# Mutating a nanobody against a mycobacterial SRPBCC protein

The starting design is a 114-residue nanobody that sits across the β-strands of its target, an SRPBCC family protein from Mycobacteriaceae. All structures and binding outcomes here are computed predictions, not experimental measurements.

Target sequence: MILFERSFAYTPTLIWQVMVDPDLWSLQTNGFRPEVGCQYRITHPAIMGTRLLGTGDCTVVAADPGRLLAVEFVGAVREGDPARWTISHGLAATDGGTTVLTTHLDGVDIHDQSERVLLRIVTDSTARSLHLLNERLHTRH

Starting nanobody: QVQLQESGGGLVQAGGSLRLSCAASGSIAGVNYVGWYRQAPGKQREFVAISLNGSTGYAGSVKGRFTISRDNAKNTVYLQMNSLEPEDTAVYYCNVLLGPEYYWGQGTQVTVSA

Here is the predicted structure of the unmutated complex.
């Protein structure tokens, strides 16, 4: 699914430099580097009444500066199959001097109540991180 | 709507190669997102490869062995699989994002014997 599609008045290179800062992402990250094969952990709220344990293990599967950052996410659960998602952030320059950032989520099981809750958590945190990205880009200009 | 049909699967010995095809019923020229996934018996479907805006990414278990590509004139997406291992045995699915919707193929079986 397309989670977000946002235009920024900055180059793909500049957006990339800010986007790969671990402190940008509102979900706490530990060990992230923008390098293929990098394994890192995120934390998210554990929600009562779900299978969610509040952690996810990530592996960087694409890190092409100014073009693509993609990760495989495995959300820890107390029972059953984990949430196994692919999260992709694509950058594309436009003819008008803007850059479009598109965030894709794949592998979400919308029929699983815990995965629907996790989807809302990730959607809200990503929206906050994209707002912060814009603020940091603006401050650095 | 777009319909996707995978083909090119089959039985192959370890160390062998296969090329999977994913034929689209309509134009994919405007498609920016293409993915390959696989599902082994008793396991969740897992990521294999992505192409987004011309950039590619691969699962660590297949990187260097598998290559995603496409031919817009033929409305076809490919997965070249080299140095196949028994652990690559699965049903392989392609997907594309067209507009707001992901479209999935029906899958093709790949079986890699020791």

Numbering runs sequentially along each chain and follows no antibody scheme.

In the binder's CDR2, L52 rests against target L68 and H104, S55 hydrogen-bonds to target D64 and R67, and Y58 pairs backbone to backbone with target V61. Y33 in CDR1 and Y37 in the framework hydrogen-bond to target D106. In CDR3, L97 meets target I2, and Y102 reaches target M1 and H104. Elsewhere in the framework, F47 covers target V61 and T86, while Q44 and K63 touch target loops.

## 1. L52→F

Within the binder, L52→F increases predicted affinity for the target. This CDR2 side chain stays against target L68 and trades target H104 for G90. Glycine leaves room on the surface of a strand, which the broader ring plausibly fills. F52 is carried forward.

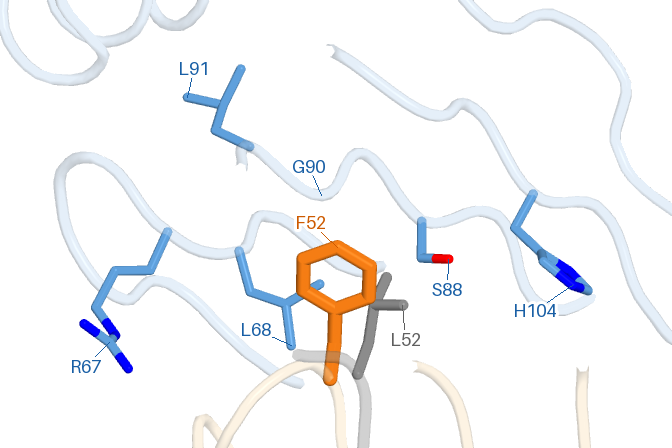
L52→F near target L68, G90 and H104, with the old side chain gray, the new one orange and target residues blue. Dashes in these pictures mark polar contacts in a single prediction; some don't hold up in repeat predictions, and the text doesn't count them.

## 2. N32→K + I50→L + S55→A

Mutant N32→K + I50→L + S55→A | predicted affinity: up. In CDR1, K32 grazes target A92, where asparagine has no lasting contact. In CDR2, position 50 moves from a faint touch on target S88 to a firm one on L68. A55 gives up serine's hydrogen bonds but nestles against target D64, R67 and L68, and binder F52 now also reaches target T102.

Better burial of target L68 may explain the gain, though no single mutation can take the credit. All three are kept.

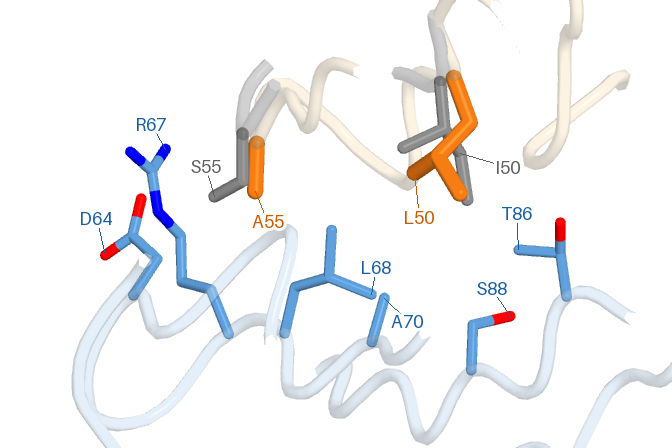
S55→A and I50→L beside target D64, R67, L68 and S88.

## 3. G57→V

The predicted affinity of G57→V, set against the best design so far, comes out far behind. This CDR2 glycine only brushes target V61 and A62, yet the valine mutant cannot be placed reliably. A branched side chain may crowd the target strand or strain the binder's backbone. G57 stays.

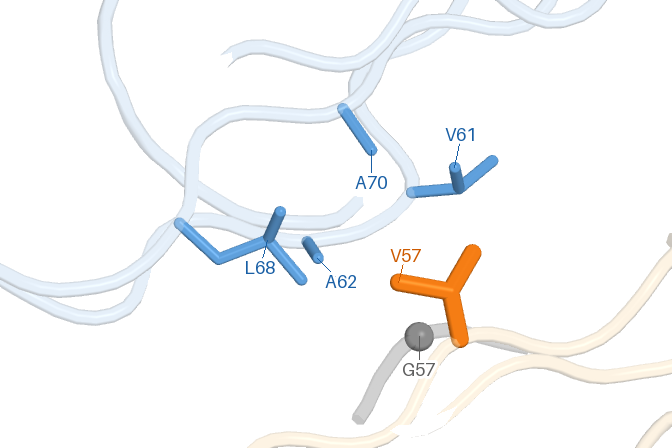
G57→V next to target V61, A62, L68 and A70.

## 4. L50→S

All told, the L50→S mutant is predicted to bind much more weakly. Binder L50 leans on target L68, whereas serine yields no trustworthy complex. A small polar side chain probably leaves this hydrophobic patch poorly covered. L50 is retained.

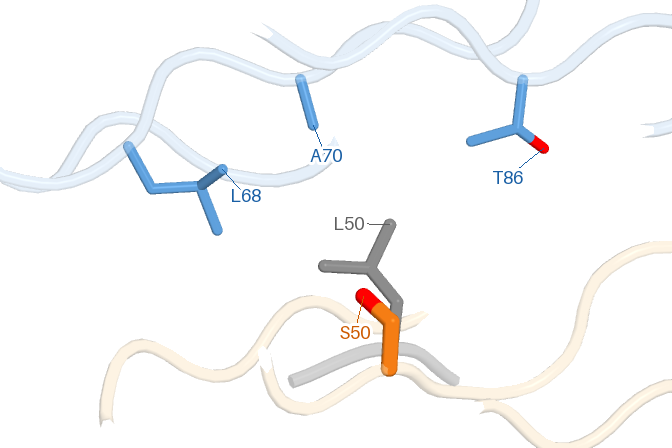
L50→S overlaid on the earlier design's pose, with target L68, A70 and T86.

## 5. Y102→F

The binder takes Y102→F in CDR3, and the computed outcome for binding is essentially no change. Either ring lies against target M1 and H104, so the hydroxyl appears dispensable. Binder K32 also settles onto target A92, without evident benefit. The mutation is not adopted.

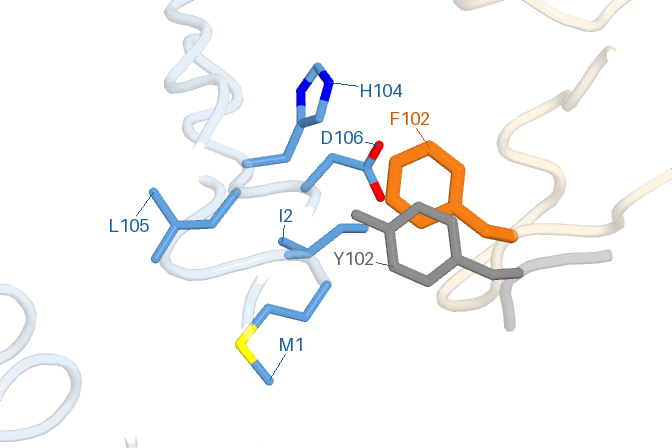
Y102→F alongside target M1, H104 and D106.

## 6. Y33→G

Modelling suggests that Y33→G has little effect on recognition of the target. CDR1 loses its ring contact with target H104, but binder K32 forms a salt bridge with target E5, and binder Y102 hydrogen-bonds to target D106. These gains may offset the loss. The best design so far keeps Y33.

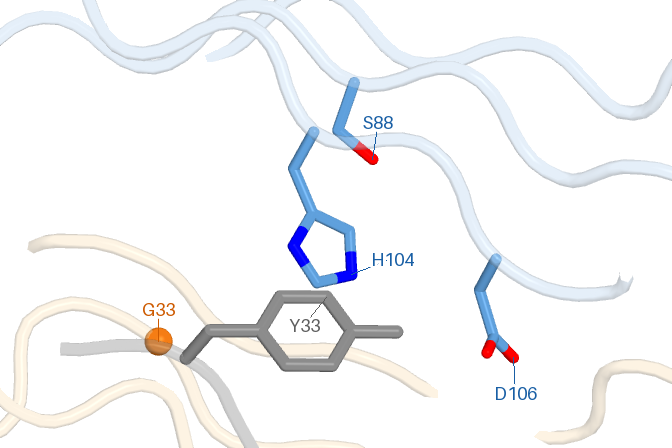
Y33→G with target S88, H104 and D106.

## 7. L50→P

Within the binder, L50→P sharply decreases predicted affinity. Leucine's fit against target L68 gives way to an uncertain binding mode. Proline is nonpolar, but it has less reach and lacks a backbone NH, so it may both uncover the patch and distort the start of CDR2. L50 stays.

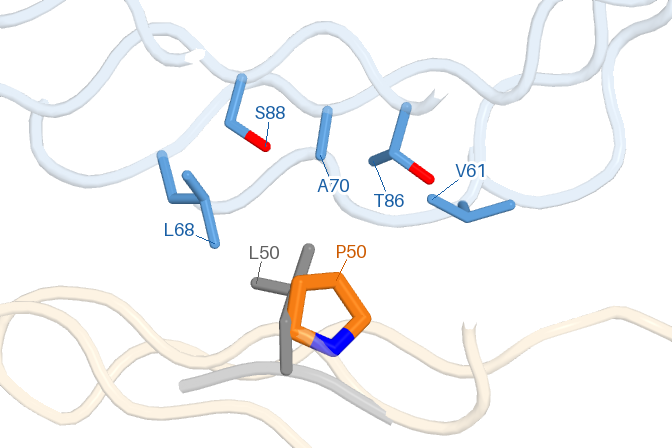
L50→P among target L68, A70, T86 and S88.

## 8. N95→K

Mutant N95→K | predicted affinity: flat. At the base of CDR3, asparagine's hydrogen bond to target D106 becomes a salt bridge, with the lysine lying against that aspartate. Meanwhile binder F52 loses touch with target T102. That loss, or the cost of stripping water from the charges, may cancel the benefit of the ion pair. N95 is retained.

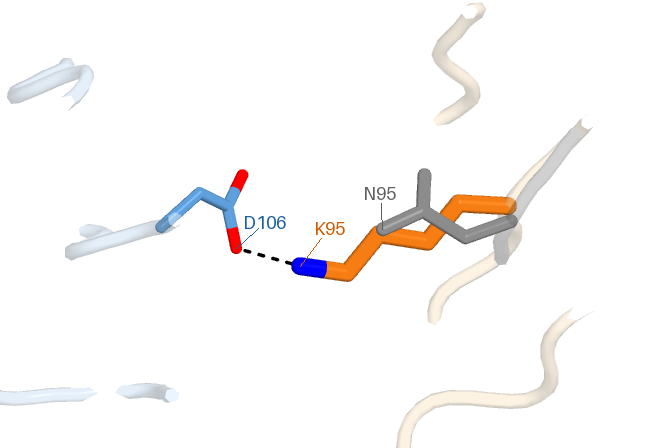
N95→K beside target D106.

## 9. F52→R

Against the best design so far, F52→R falls far behind in modelled affinity. The binder's phenylalanine spreads over target L68, G90, L91 and T102, while arginine gives no dependable placement. This uncharged patch probably offers nothing to compensate a buried positive charge. F52 stays.

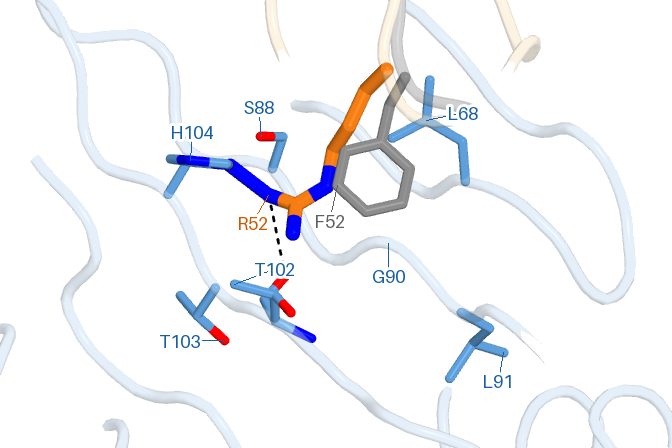
F52→R near target L68, G90, L91 and T102.

## 10. Y33→K + G57→W + Y58→L

Overall, Y33→K + G57→W + Y58→L is expected to bind far more weakly. Beforehand, binder Y33 rests on target H104, G57 skims target V61 and A62, and Y58 lightly touches target V61. The mutant's position is too uncertain to read contacts from. Bulk at 57 is a reasonable suspect given G57→V, but the effects cannot be separated. None of the three is kept.

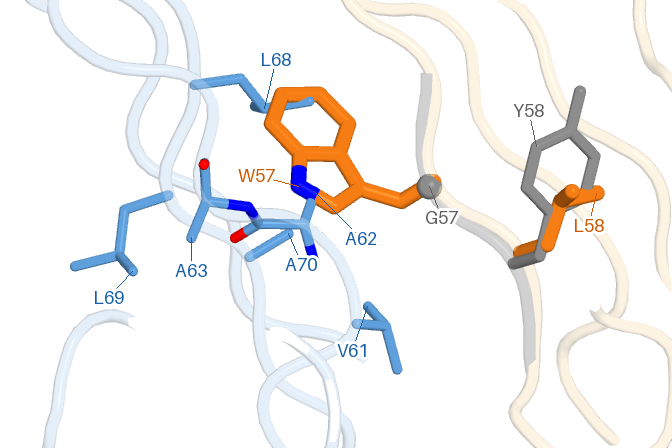
G57→W and Y58→L overlaid on the earlier design's pose, with target V61, A62 and L68.

## 11. Y33→M + L50→G + N95→W

The binder takes Y33→M + L50→G + N95→W, and predicted binding declines steeply. The original side chains engage target H104, L68 and D106 respectively, and no convincing complex emerges with their replacements. Losing L50 fits the serine and proline results, although the other mutations may contribute. The set is dropped.

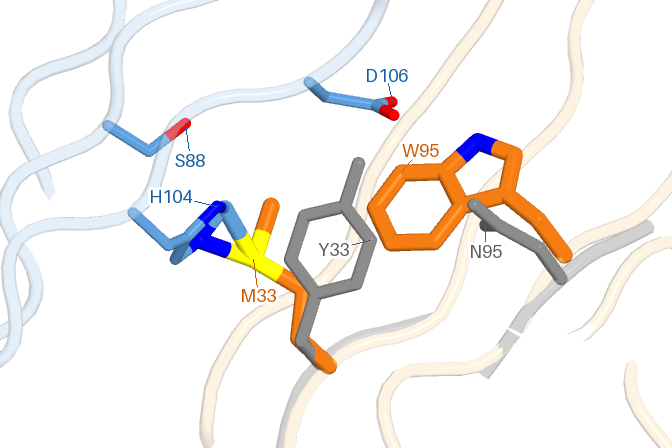
Y33→M and N95→W near target S88, H104 and D106.

## 12. Y33→F

Modelling suggests that Y33→F enhances recognition of the target. The CDR1 ring keeps target H104 and adds target S88 and T102, while binder F52 lets go of the latter. Binder K32 gains a salt bridge to target E5, and binder Y102 settles against target D106.

Shedding the hydroxyl may let the ring seat more snugly. That would also fit the neutral glycine result, if tyrosine's useful ring and awkward hydroxyl roughly cancel. F33 is carried forward.

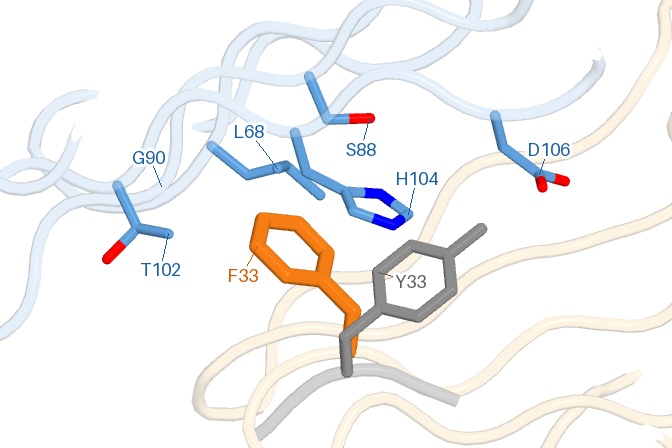
Y33→F among target S88, T102, H104 and D106.

## 13. A55→W

Within the binder's CDR2, A55→W greatly decreases predicted affinity. Alanine tucks against target D64, R67 and L68, but the tryptophan mutant finds no well-defined seat. The space likely cannot hold an indole ring. A55 stays.

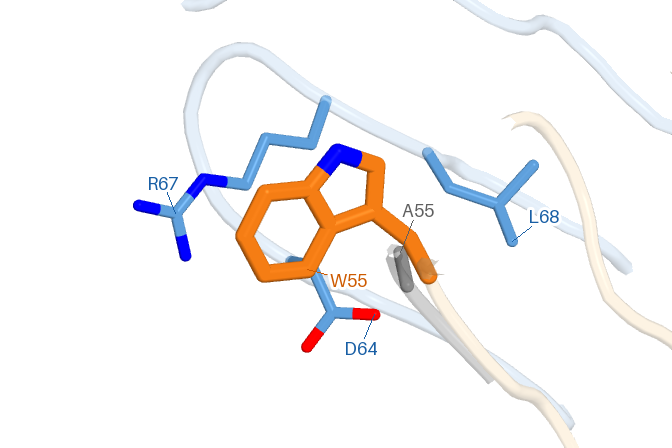
A55→W beside target D64, R67 and L68.

## 14. A55→S

Mutant A55→S | predicted affinity: flat. Restoring serine recovers hydrogen bonds to target D64 and R67 and keeps contact with target L68. However, binder N53 loses its hydrogen bond to the backbone of target L91, and binder L97 parts from target H104. Small size seems to matter more here than polarity, which hints that the gain in mutant 2 comes from its other mutations. A55 is retained.

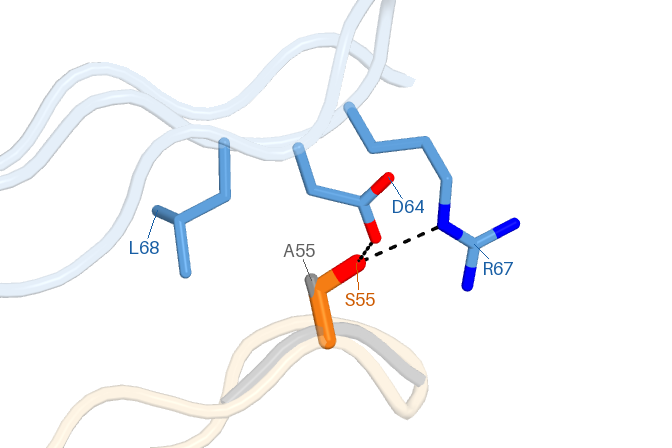
A55→S with target D64, R67 and L68.

## 15. Y102→T

The predicted affinity of Y102→T comes out ahead of the best design so far. A CDR3 ring lying against target H104 and D106 is replaced by a threonine that hydrogen-bonds to target H104. A short polar side chain may meet the histidine at a better distance than either aromatic residue does. The mutation is kept.

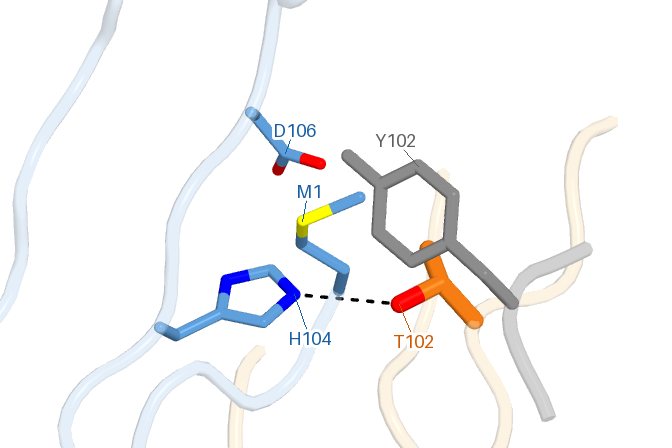
Y102→T near target M1, H104 and D106.

## The final design

Mutant 15 is the best overall, with predicted binding far better than the starting design's. It carries N32→K + Y33→F + I50→L + L52→F + S55→A + Y102→T, and its interface is modelled with confidence.

Final sequence: QVQLQESGGGLVQAGGSLRLSCAASGSIAGVKFVGWYRQAPGKQREFVALSFNGATGYAGSVKGRFTISRDNAKNTVYLQMNSLEPEDTAVYYCNVLLGPETYWGQGTQVTVSA

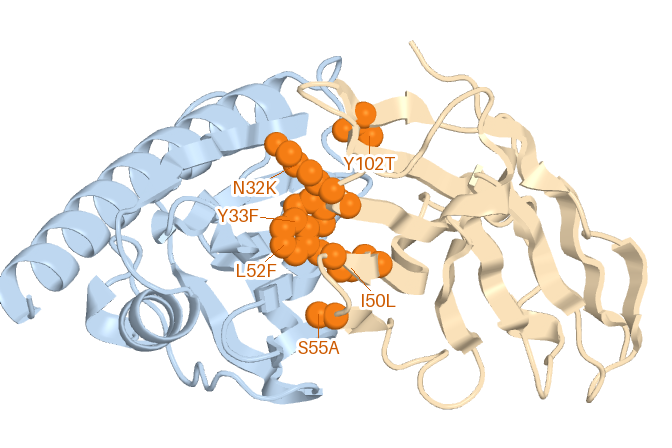
The whole final complex, with the target pale blue, the binder pale orange and side chains that differ from the start as orange spheres.

## What this target wants from a binder

The predictions favor a hydrophobic cluster around target L68, built from phenylalanines at binder positions 33 and 52 and leucine at 50. Beside it they favor small residues: alanine or serine at 55, and glycine at 57.

Polar contacts border this cluster. Binder T102 bonds to target H104, and binder Y37 and N95 to target D106, with lysine serving about equally well at 95. Binder K32 pairs with target E5, though its contribution is never isolated. The framework contacts of Y37, Q44, F47 and K63 and the backbone bond of Y58 appear in both the starting and final binders, but are not tested individually.

The predictions argue against arginine at binder position 52, serine or proline at 50, valine at 57 and tryptophan at 55. They also caution that a new salt bridge or hydrogen bond need not improve binding, so each is best weighed against the contacts lost elsewhere.